Client: The target is a PilZ domain protein from Geobacteraceae.

Target sequence: MQNETCNYRDYFHAGQKARVEVSLPEDRVFNDGAIVTSVDDTEIRLRLFRERLPADVHLHQAPLVVRVGVSGNSYRCKGVVLGNLTEEELRVEFVDRVTPEDQREYFRLATEIPVILFNVTAGTAEESGSGGLRVASQDSLPRIVNISGGGLKTETEMAMTCDDIVYATFHLPLSEPKVVPVVAQVMHSETIKHGDGVIYSAGLRFMHINERDRDAIVRFVCNEEIKRIRVCRKDFYSLAGS

Starting minibinder sequence: SPEEEVKELERKVKSGGTPKDFLIKAFENMFYILGSKIKKTKKGSPEGEKYRRLFFSVLRLADELKKR

Co-folded model of the target and the binder:
Amino acid sequence: MQNETCNYRDYFHAGQKARVEVSLPEDRVFNDGAIVTSVDDTEIRLRLFRERLPADVHLHQAPLVVRVGVSGNSYRCKGVVLGNLTEEELRVEFVDRVTPEDQREYFRLATEIPVILFNVTAGTAEESGSGGLRVASQDSLPRIVNISGGGLKTETEMAMTCDDIVYATFHLPLSEPKVVPVVAQVMHSETIKHGDGVIYSAGLRFMHINERDRDAIVRFVCNEEIKRIRVCRKDFYSLAGS
Amino acid sequence: SPEEEVKELERKVKSGGTPKDFLIKAFENMFYILGSKIKKTKKGSPEGEKYRRLFFSVLRLADELKKR
Repeated sequence: MQNETCNYRDYFHAGQKARVEVSLPEDRVFNDGAIVTSVDDTEIRLRLFRERLPADVHLHQAPLVVRVGVSGNSYRCKGVVLGNLTEEELRVEFVDRVTPEDQREYFRLATEIPVILFNVTAGTAEESGSGGLRVASQDSLPRIVNISGGGLKTETEMAMTCDDIVYATFHLPLSEPKVVPVVAQVMHSETIKHGDGVIYSAGLRFMHINERDRDAIVRFVCNEEIKRIRVCRKDFYSLAGS
Repeated sequence: SPEEEVKELERKVKSGGTPKDFLIKAFENMFYILGSKIKKTKKGSPEGEKYRRLFFSVLRLADELKKR
């Protein structure tokens, strides 16, 4: 009923920055940043930053998610598009309660970052064989093979079991390298034959991470993704709107 | 000592009078201290086992705080 879907007014305010994701036909997705321009009893209005709404699709009732950050916490709300006032302005009706993103999805970046792992549950430890010598990068284990603001996937010779607690430390490869320590939980682990031995591929969810470090990871992932898109963009520029 | 610091954190979480942001920073510091000490101890040693138990104690306190 309406009173359970009306809590968005506690979280959304005019002038607030948001992220918008609209689901379109044929598995297309429209993404942009936006400014909340108004918040009413029945709808909100958003002005998009960079992208034009596709003119070739009917947007009425298209599912969407709007995301906002408040005081270092992320919140999301599901809704539908009521219509657009211009190519850059959406009317939105929320159809669900605002939920915190405690279990939020972050974009993941495929990478290779050396990591120091300590399995606190098992009492075992592993660090990259480089010992801090960056010049011999490469196939050393353990390593991060993808990373996001919410977790990482690692390849390691150290046994990992679901629900194990791991303390991990790595240098985020910024222009000024940043040490990031995390406490994580193993969500899944599988064994992979590697040469004459076995390695583990384990997904770790961050349980405790400094919020400035989390923000640095998110920015790193975003910046690296943009760089990768720009390298490939020459082949697709004629198709993209801006 | 780490033992005394963990006991102090427990008292602060239990009392409910300490700001959440302060406690979060204290937990992060304790994870770092305990993680470093565990890394430096011999596998299976009594000292290492002590630090592991303290680490899990801090983890339980941090989880308790999250439920509030």

Consultant: Every structure and every effect on binding here is computed by a predictive model, not measured.

Client: What does the swap Phe31Val do to the binder?

Consultant: It is expected to hurt. Phe31, on the binder's second helix, rests against the target's Val183 and His208, both in strands. With valine, the model finds no reliable placement for the binder, probably because the short side chain cannot span that surface.

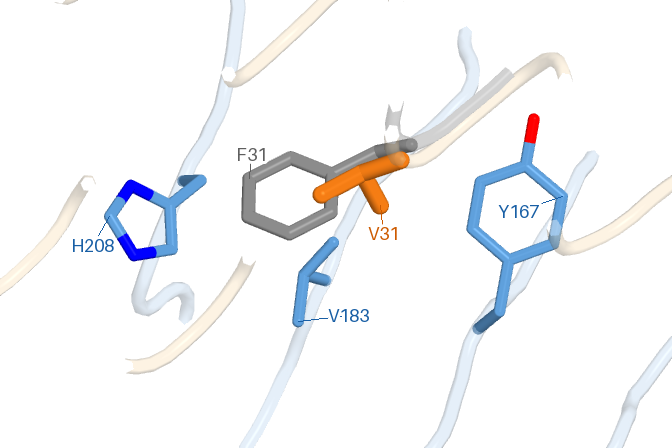
Phe31Val overlaid on the earlier pose, with the old side chain gray, the new one orange, and target Tyr167, Val183 and His208 blue. Only one of the repeated predictions is pictured each time, with dashes for its possible hydrogen bonds; the text follows the consensus of the predictions, so the two can differ.

Client: And Asn29Leu, on the same helix?

Consultant: The predicted effect is negative. Asn29 has no consistent contact with the target, yet the mutant's docking becomes uncertain. The contacts do not explain this one.

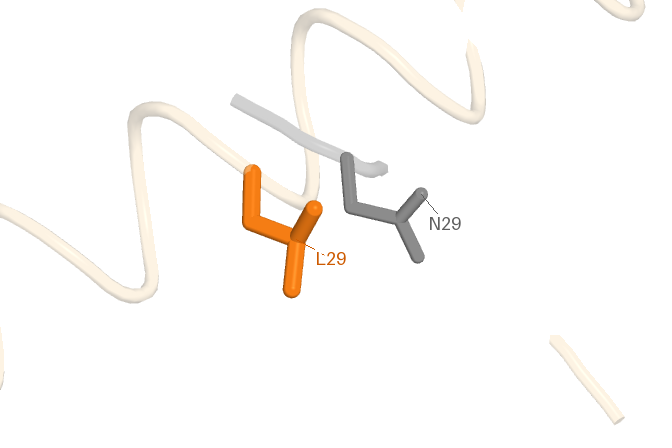
Asn29Leu, with no target residue near enough to draw.

Client: How about Glu28Gln together with Phe56Glu?

Consultant: That pair is computed to be unfavorable. The binder's Glu28 hydrogen-bonds to Asn210 in a target loop, while Phe56, on the third helix, lies against target Val120, Thr121 and Ile165. The mutant has no dependable binding mode. Putting a charge on that largely nonpolar patch is a plausible cause, but neither swap appears alone.

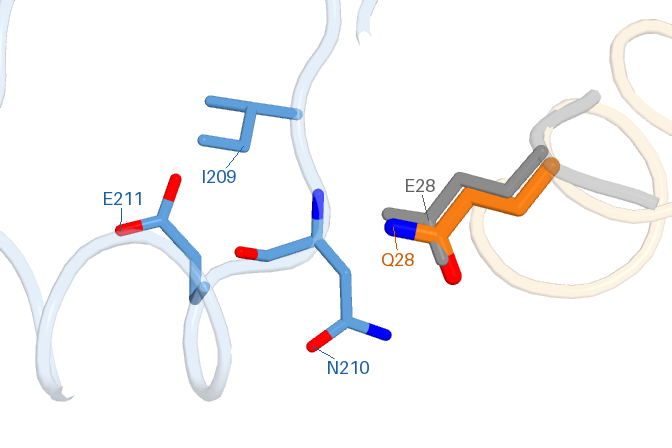
Glu28Gln overlaid on the earlier pose, beside target Ile209, Asn210 and Glu211.

Client: What happens with Phe55Thr?

Consultant: This mutant is predicted to bind more weakly, so the starting sequence remains the working design. Phe55 reaches from the third helix to a hydrophobic cluster of target Val120, Tyr167 and Val183. Threonine is smaller and more polar and presumably leaves that space unfilled. The binder no longer settles into a clear position.

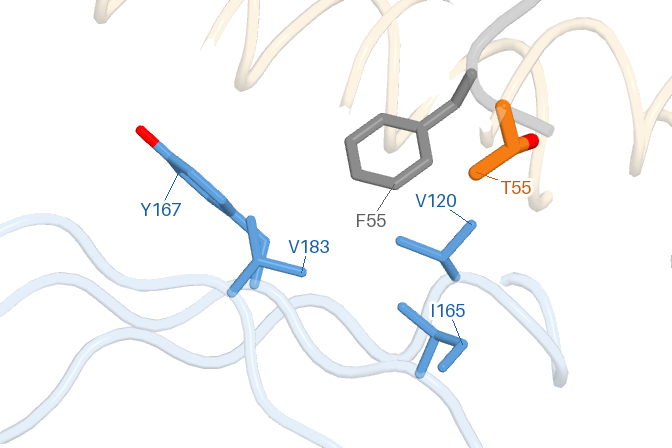
Phe55Thr with target Val120, Ile165, Tyr167 and Val183.

Client: What about Gly35Ala?

Consultant: It is predicted to bind much more tightly, and it becomes the working design. Gly35, on the second helix, only grazes the target's Tyr167, whereas alanine's methyl group sits against both that ring and target Phe118. Elsewhere, binder Phe31 gains contact with target Tyr167, binder Lys39 with target Phe118, and binder Leu59 with target Val183, although binder Arg52 loses its hydrogen bond to the backbone of target Val120. The methyl likely fills a small gap beside the aromatic rings, and alanine may also steady the helix, since it favors that conformation more than glycine does.

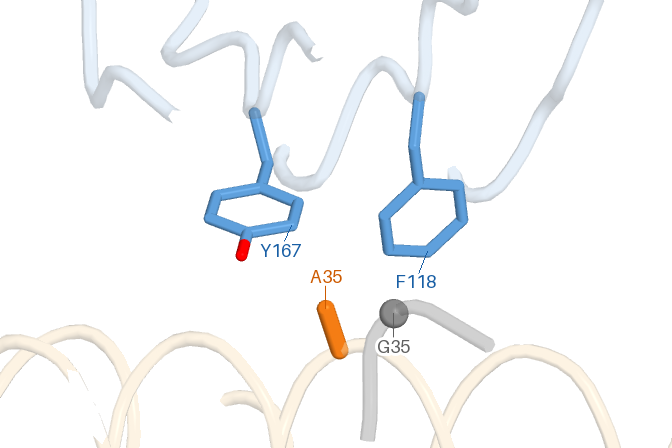
Gly35Ala with target Phe118 and Tyr167.

Client: Suppose Lys39Arg and Lys43Gly are added to that.

Consultant: The result is inferior by the score. Lys39, on the second helix, lies against the target's Phe118, while arginine only brushes that ring and target Ile116. Lys43, in a binder loop, skims target Ala122 and Thr124, and glycine keeps no lasting contact. The loss could come from poorer packing or a looser loop, and this pair cannot separate the two.

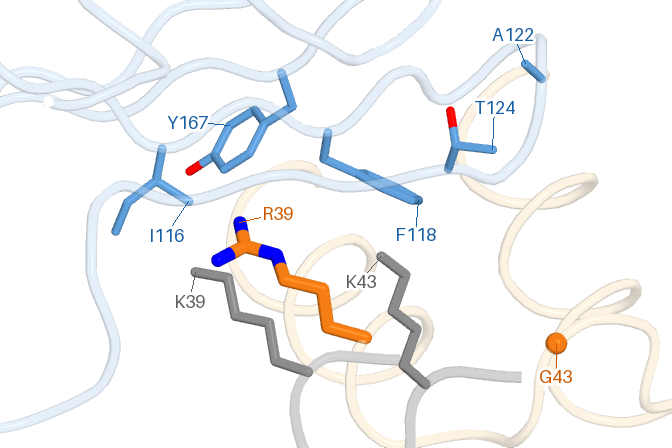
Lys39Arg and Lys43Gly with target Ile116, Phe118, Ala122, Thr124 and Tyr167.

Client: How does Phe55Tyr with Asp63Asn fare?

Consultant: It is computed to be strongly unfavorable, and the model cannot place the mutant with confidence. Asp63, on the third helix, has no regular partner on the target, but Phe55 occupies the target's Val120, Tyr167 and Val183 cluster. Tyrosine's hydroxyl may lack room or a hydrogen-bond partner there, though Asp63Asn could also contribute.

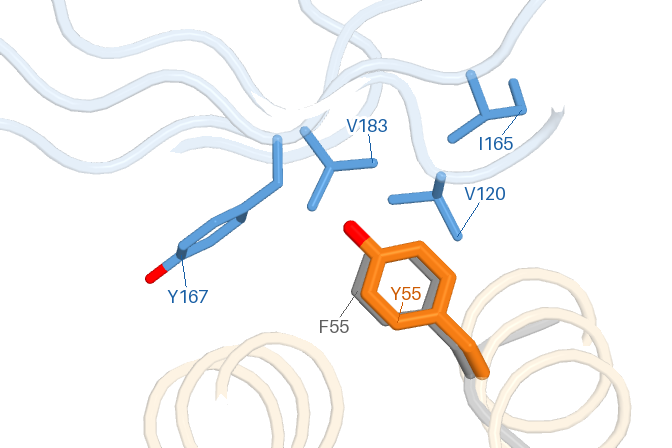
Phe55Tyr overlaid on the earlier pose, among target Val120, Ile165, Tyr167 and Val183.

Client: And Glu28Asp with Ile38Met?

Consultant: These two are expected to help, and both join Ala35 in the working design. Binder Glu28 hydrogen-bonds to the target's Asn210 but sits near the like charge of target Asp213. The shorter aspartate bonds to target His208 instead. Further along the second helix, Ile38 touches target Phe118, while the longer, flexible methionine also reaches target Val120. Binder Ile24 and Phe27 now meet target Asn210 and His208 respectively, and binder Leu59 leaves target Ile165. The gain may come from the new hydrogen bond, the wider nonpolar contact or both.

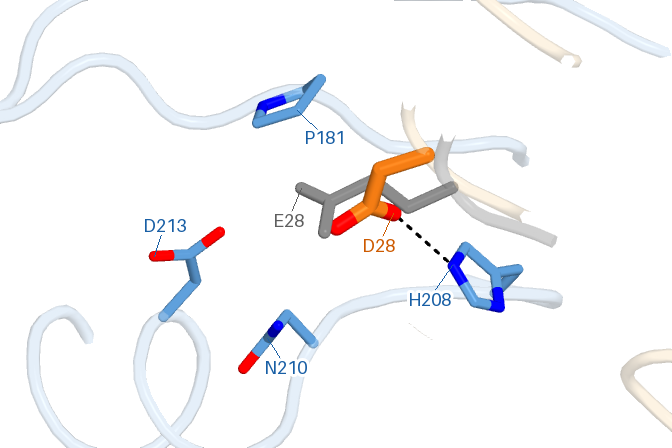
Glu28Asp with target Pro181, His208, Asn210 and Asp213.

Client: What does Phe31Leu do from there?

Consultant: Its predicted effect is negative. The binder's Phe31 now spans target Tyr167, Val183 and His208, and leucine keeps only the histidine. Binder Ile24 and Phe27 lose their new contacts too, while binder Arg52 trades packing against target Val120 for a hydrogen bond to its backbone. Being hydrophobic seems insufficient here without the reach of the ring.

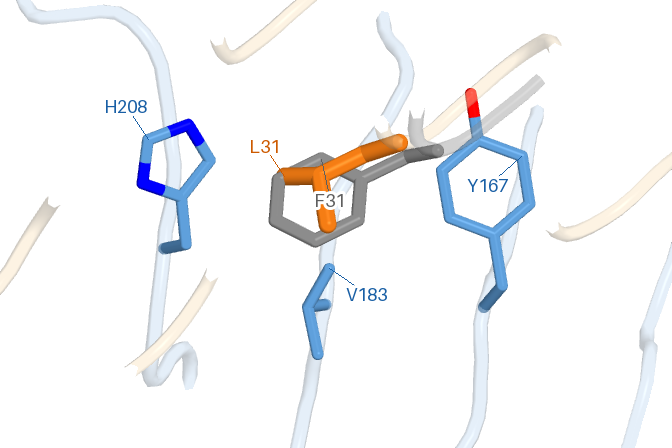
Phe31Leu with target Tyr167, Val183 and His208.

Client: What about Tyr32Phe combined with Phe55Tyr?

Consultant: That mutant is far inferior by the score, with no trustworthy docked arrangement. Tyr32, on the second helix, has only glancing contact with the target's Tyr167, while binder Phe55 is seated in the hydrophobic cluster. Both mutants carrying Phe55Tyr fare badly, which points toward the added hydroxyl, although neither isolates it.

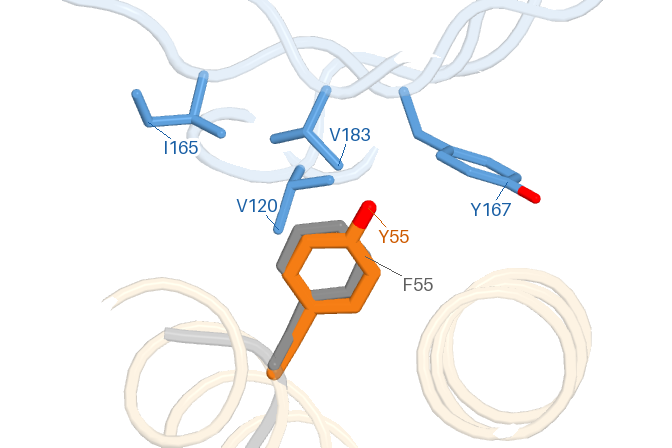
Phe55Tyr superimposed on the earlier pose, with target Val120, Ile165, Tyr167 and Val183.

Client: And Lys12Met?

Consultant: The predicted effect is about neutral, and the working design keeps its lysine. This position is on the binder's first helix, and neither side chain makes sustained contact with the target, which fits the lack of change.

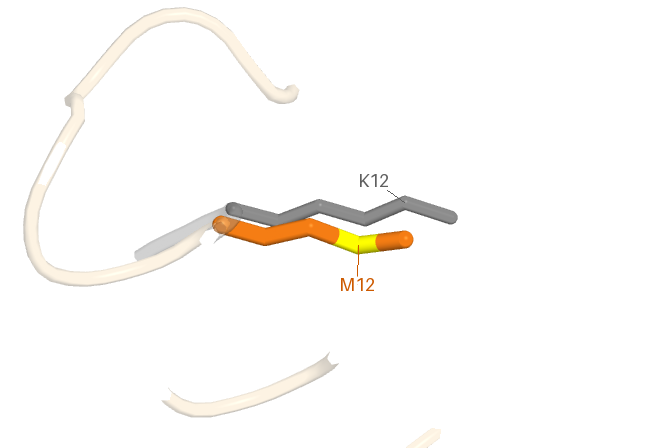
Lys12Met, with no target residue close enough to show.

Client: How does Phe55Asn compare?

Consultant: It is expected to hurt a great deal. A small polar amide replaces the ring that covers target Val120, Tyr167 and Val183, and the binder's position becomes uncertain. Together with the threonine and tyrosine mutants, this suggests that the site prefers a large, wholly nonpolar side chain.

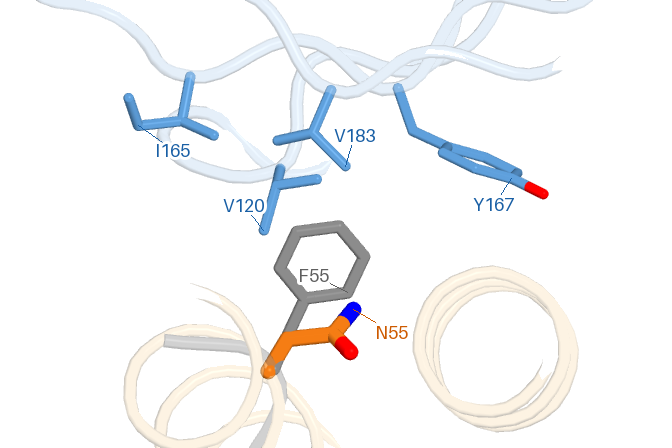
Phe55Asn overlaid on the earlier pose, with target Val120, Ile165, Tyr167 and Val183.

Client: What of Lys39Glu with Lys43Gly?

Consultant: This mutant is predicted to bind much more weakly. Glutamate still lies against the target's Phe118, but glycine gives up the light touch of Lys43 on target Ala122, Gly123 and Thr124. Binder Ala35 also loses target Phe118, while binder Leu59 regains target Ile165. The charge reversal may shift how the helix sits. However, Lys43Gly accompanies both swaps at position 39, so the blame cannot be assigned.

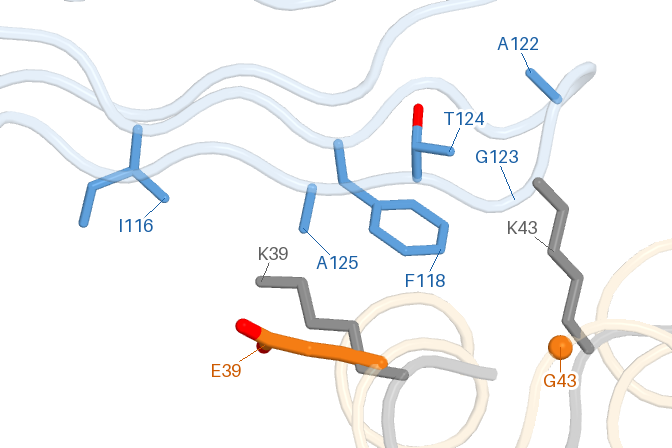
Lys39Glu and Lys43Gly with target Ile116, Phe118, Ala122, Gly123, Thr124 and Ala125.

Client: What happens with Asp28Arg?

Consultant: It is computed to be highly unfavorable. Aspartate's hydrogen bond to target His208 gives way to a salt bridge with target Asp213 and contact with target Pro181. Binder Asp63 takes up a hydrogen bond to that histidine, and binder Leu59 meets target Ile165. Against this, binder Ile24, Phe27 and Ala35 lose their respective contacts with target Asn210, His208 and Phe118. The long arginine seems to unseat the second helix, at a cost the salt bridge does not repay.

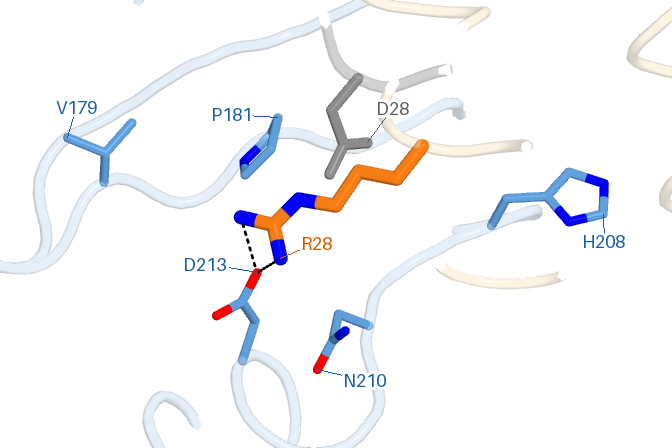
Asp28Arg with target Val179, Pro181, His208, Asn210 and Asp213.

Client: And Phe31Ala?

Consultant: The predicted effect is strongly negative. A methyl group replaces the ring that bridges target Tyr167, Val183 and His208, and no convincing complex emerges. As with valine and leucine, the likely problem is too little side chain to cover that surface.

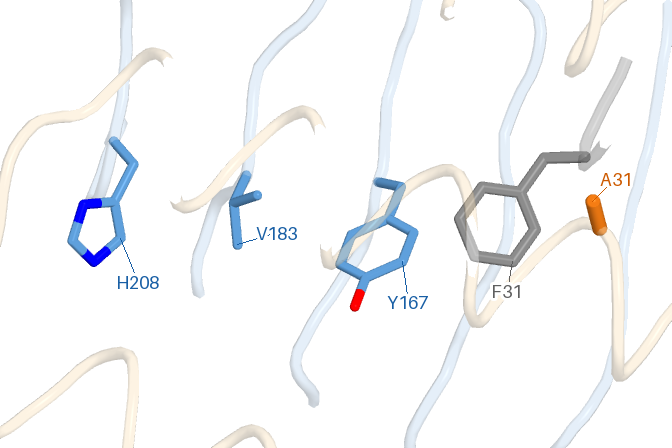
Phe31Ala overlaid on the earlier pose, with target Tyr167, Val183 and His208.

Client: Which design ranks highest overall?

Consultant: The one carrying Glu28Asp, Gly35Ala and Ile38Met. It is predicted to bind much more tightly than the start, and its interface is modelled with confidence.

Its sequence: SPEEEVKELERKVKSGGTPKDFLIKAFDNMFYILASKMKKTKKGSPEGEKYRRLFFSVLRLADELKKR

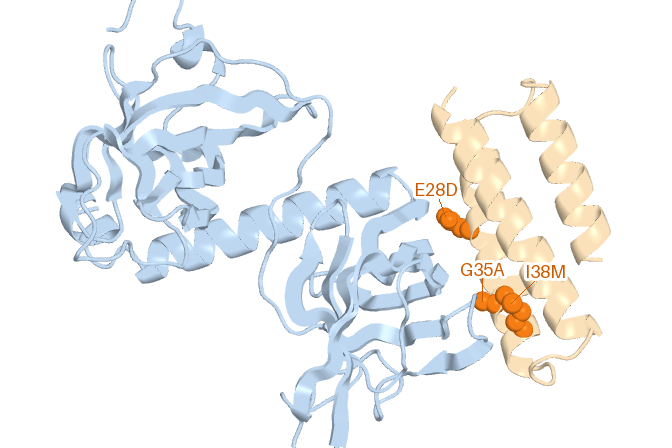
The whole final complex, with the target pale blue, the binder pale orange, and the side chains that differ from the start as orange spheres.

Client: So what does this target want from a binder?

Consultant: The predictions favor a mostly hydrophobic face, formed by the binder's second and third helices, laid across the target's strands and neighboring loops. At its center are binder Phe31 and Phe55, both against target Tyr167 and Val183. Beside them, alanine is much preferred to glycine at binder position 35, where it meets target Phe118 and Tyr167. Binder Phe56 and Leu59 extend the nonpolar face.

At the edges, the predictions favor binder Asp28 and Met38 as a pair, the first hydrogen-bonded to target His208 and the second covering target Phe118 and Val120. Binder Lys39 also lies against that phenylalanine, and binder Lys66 hydrogen-bonds to the backbone of target Met207.

They disfavor smaller side chains at binder position 31, small polar ones at 55, arginine at 28 and, for unclear reasons, leucine at 29. On the less certain evidence of paired swaps, they also argue against tyrosine at 55, glutamate at 56, and replacing the lysines at 39 and 43 together.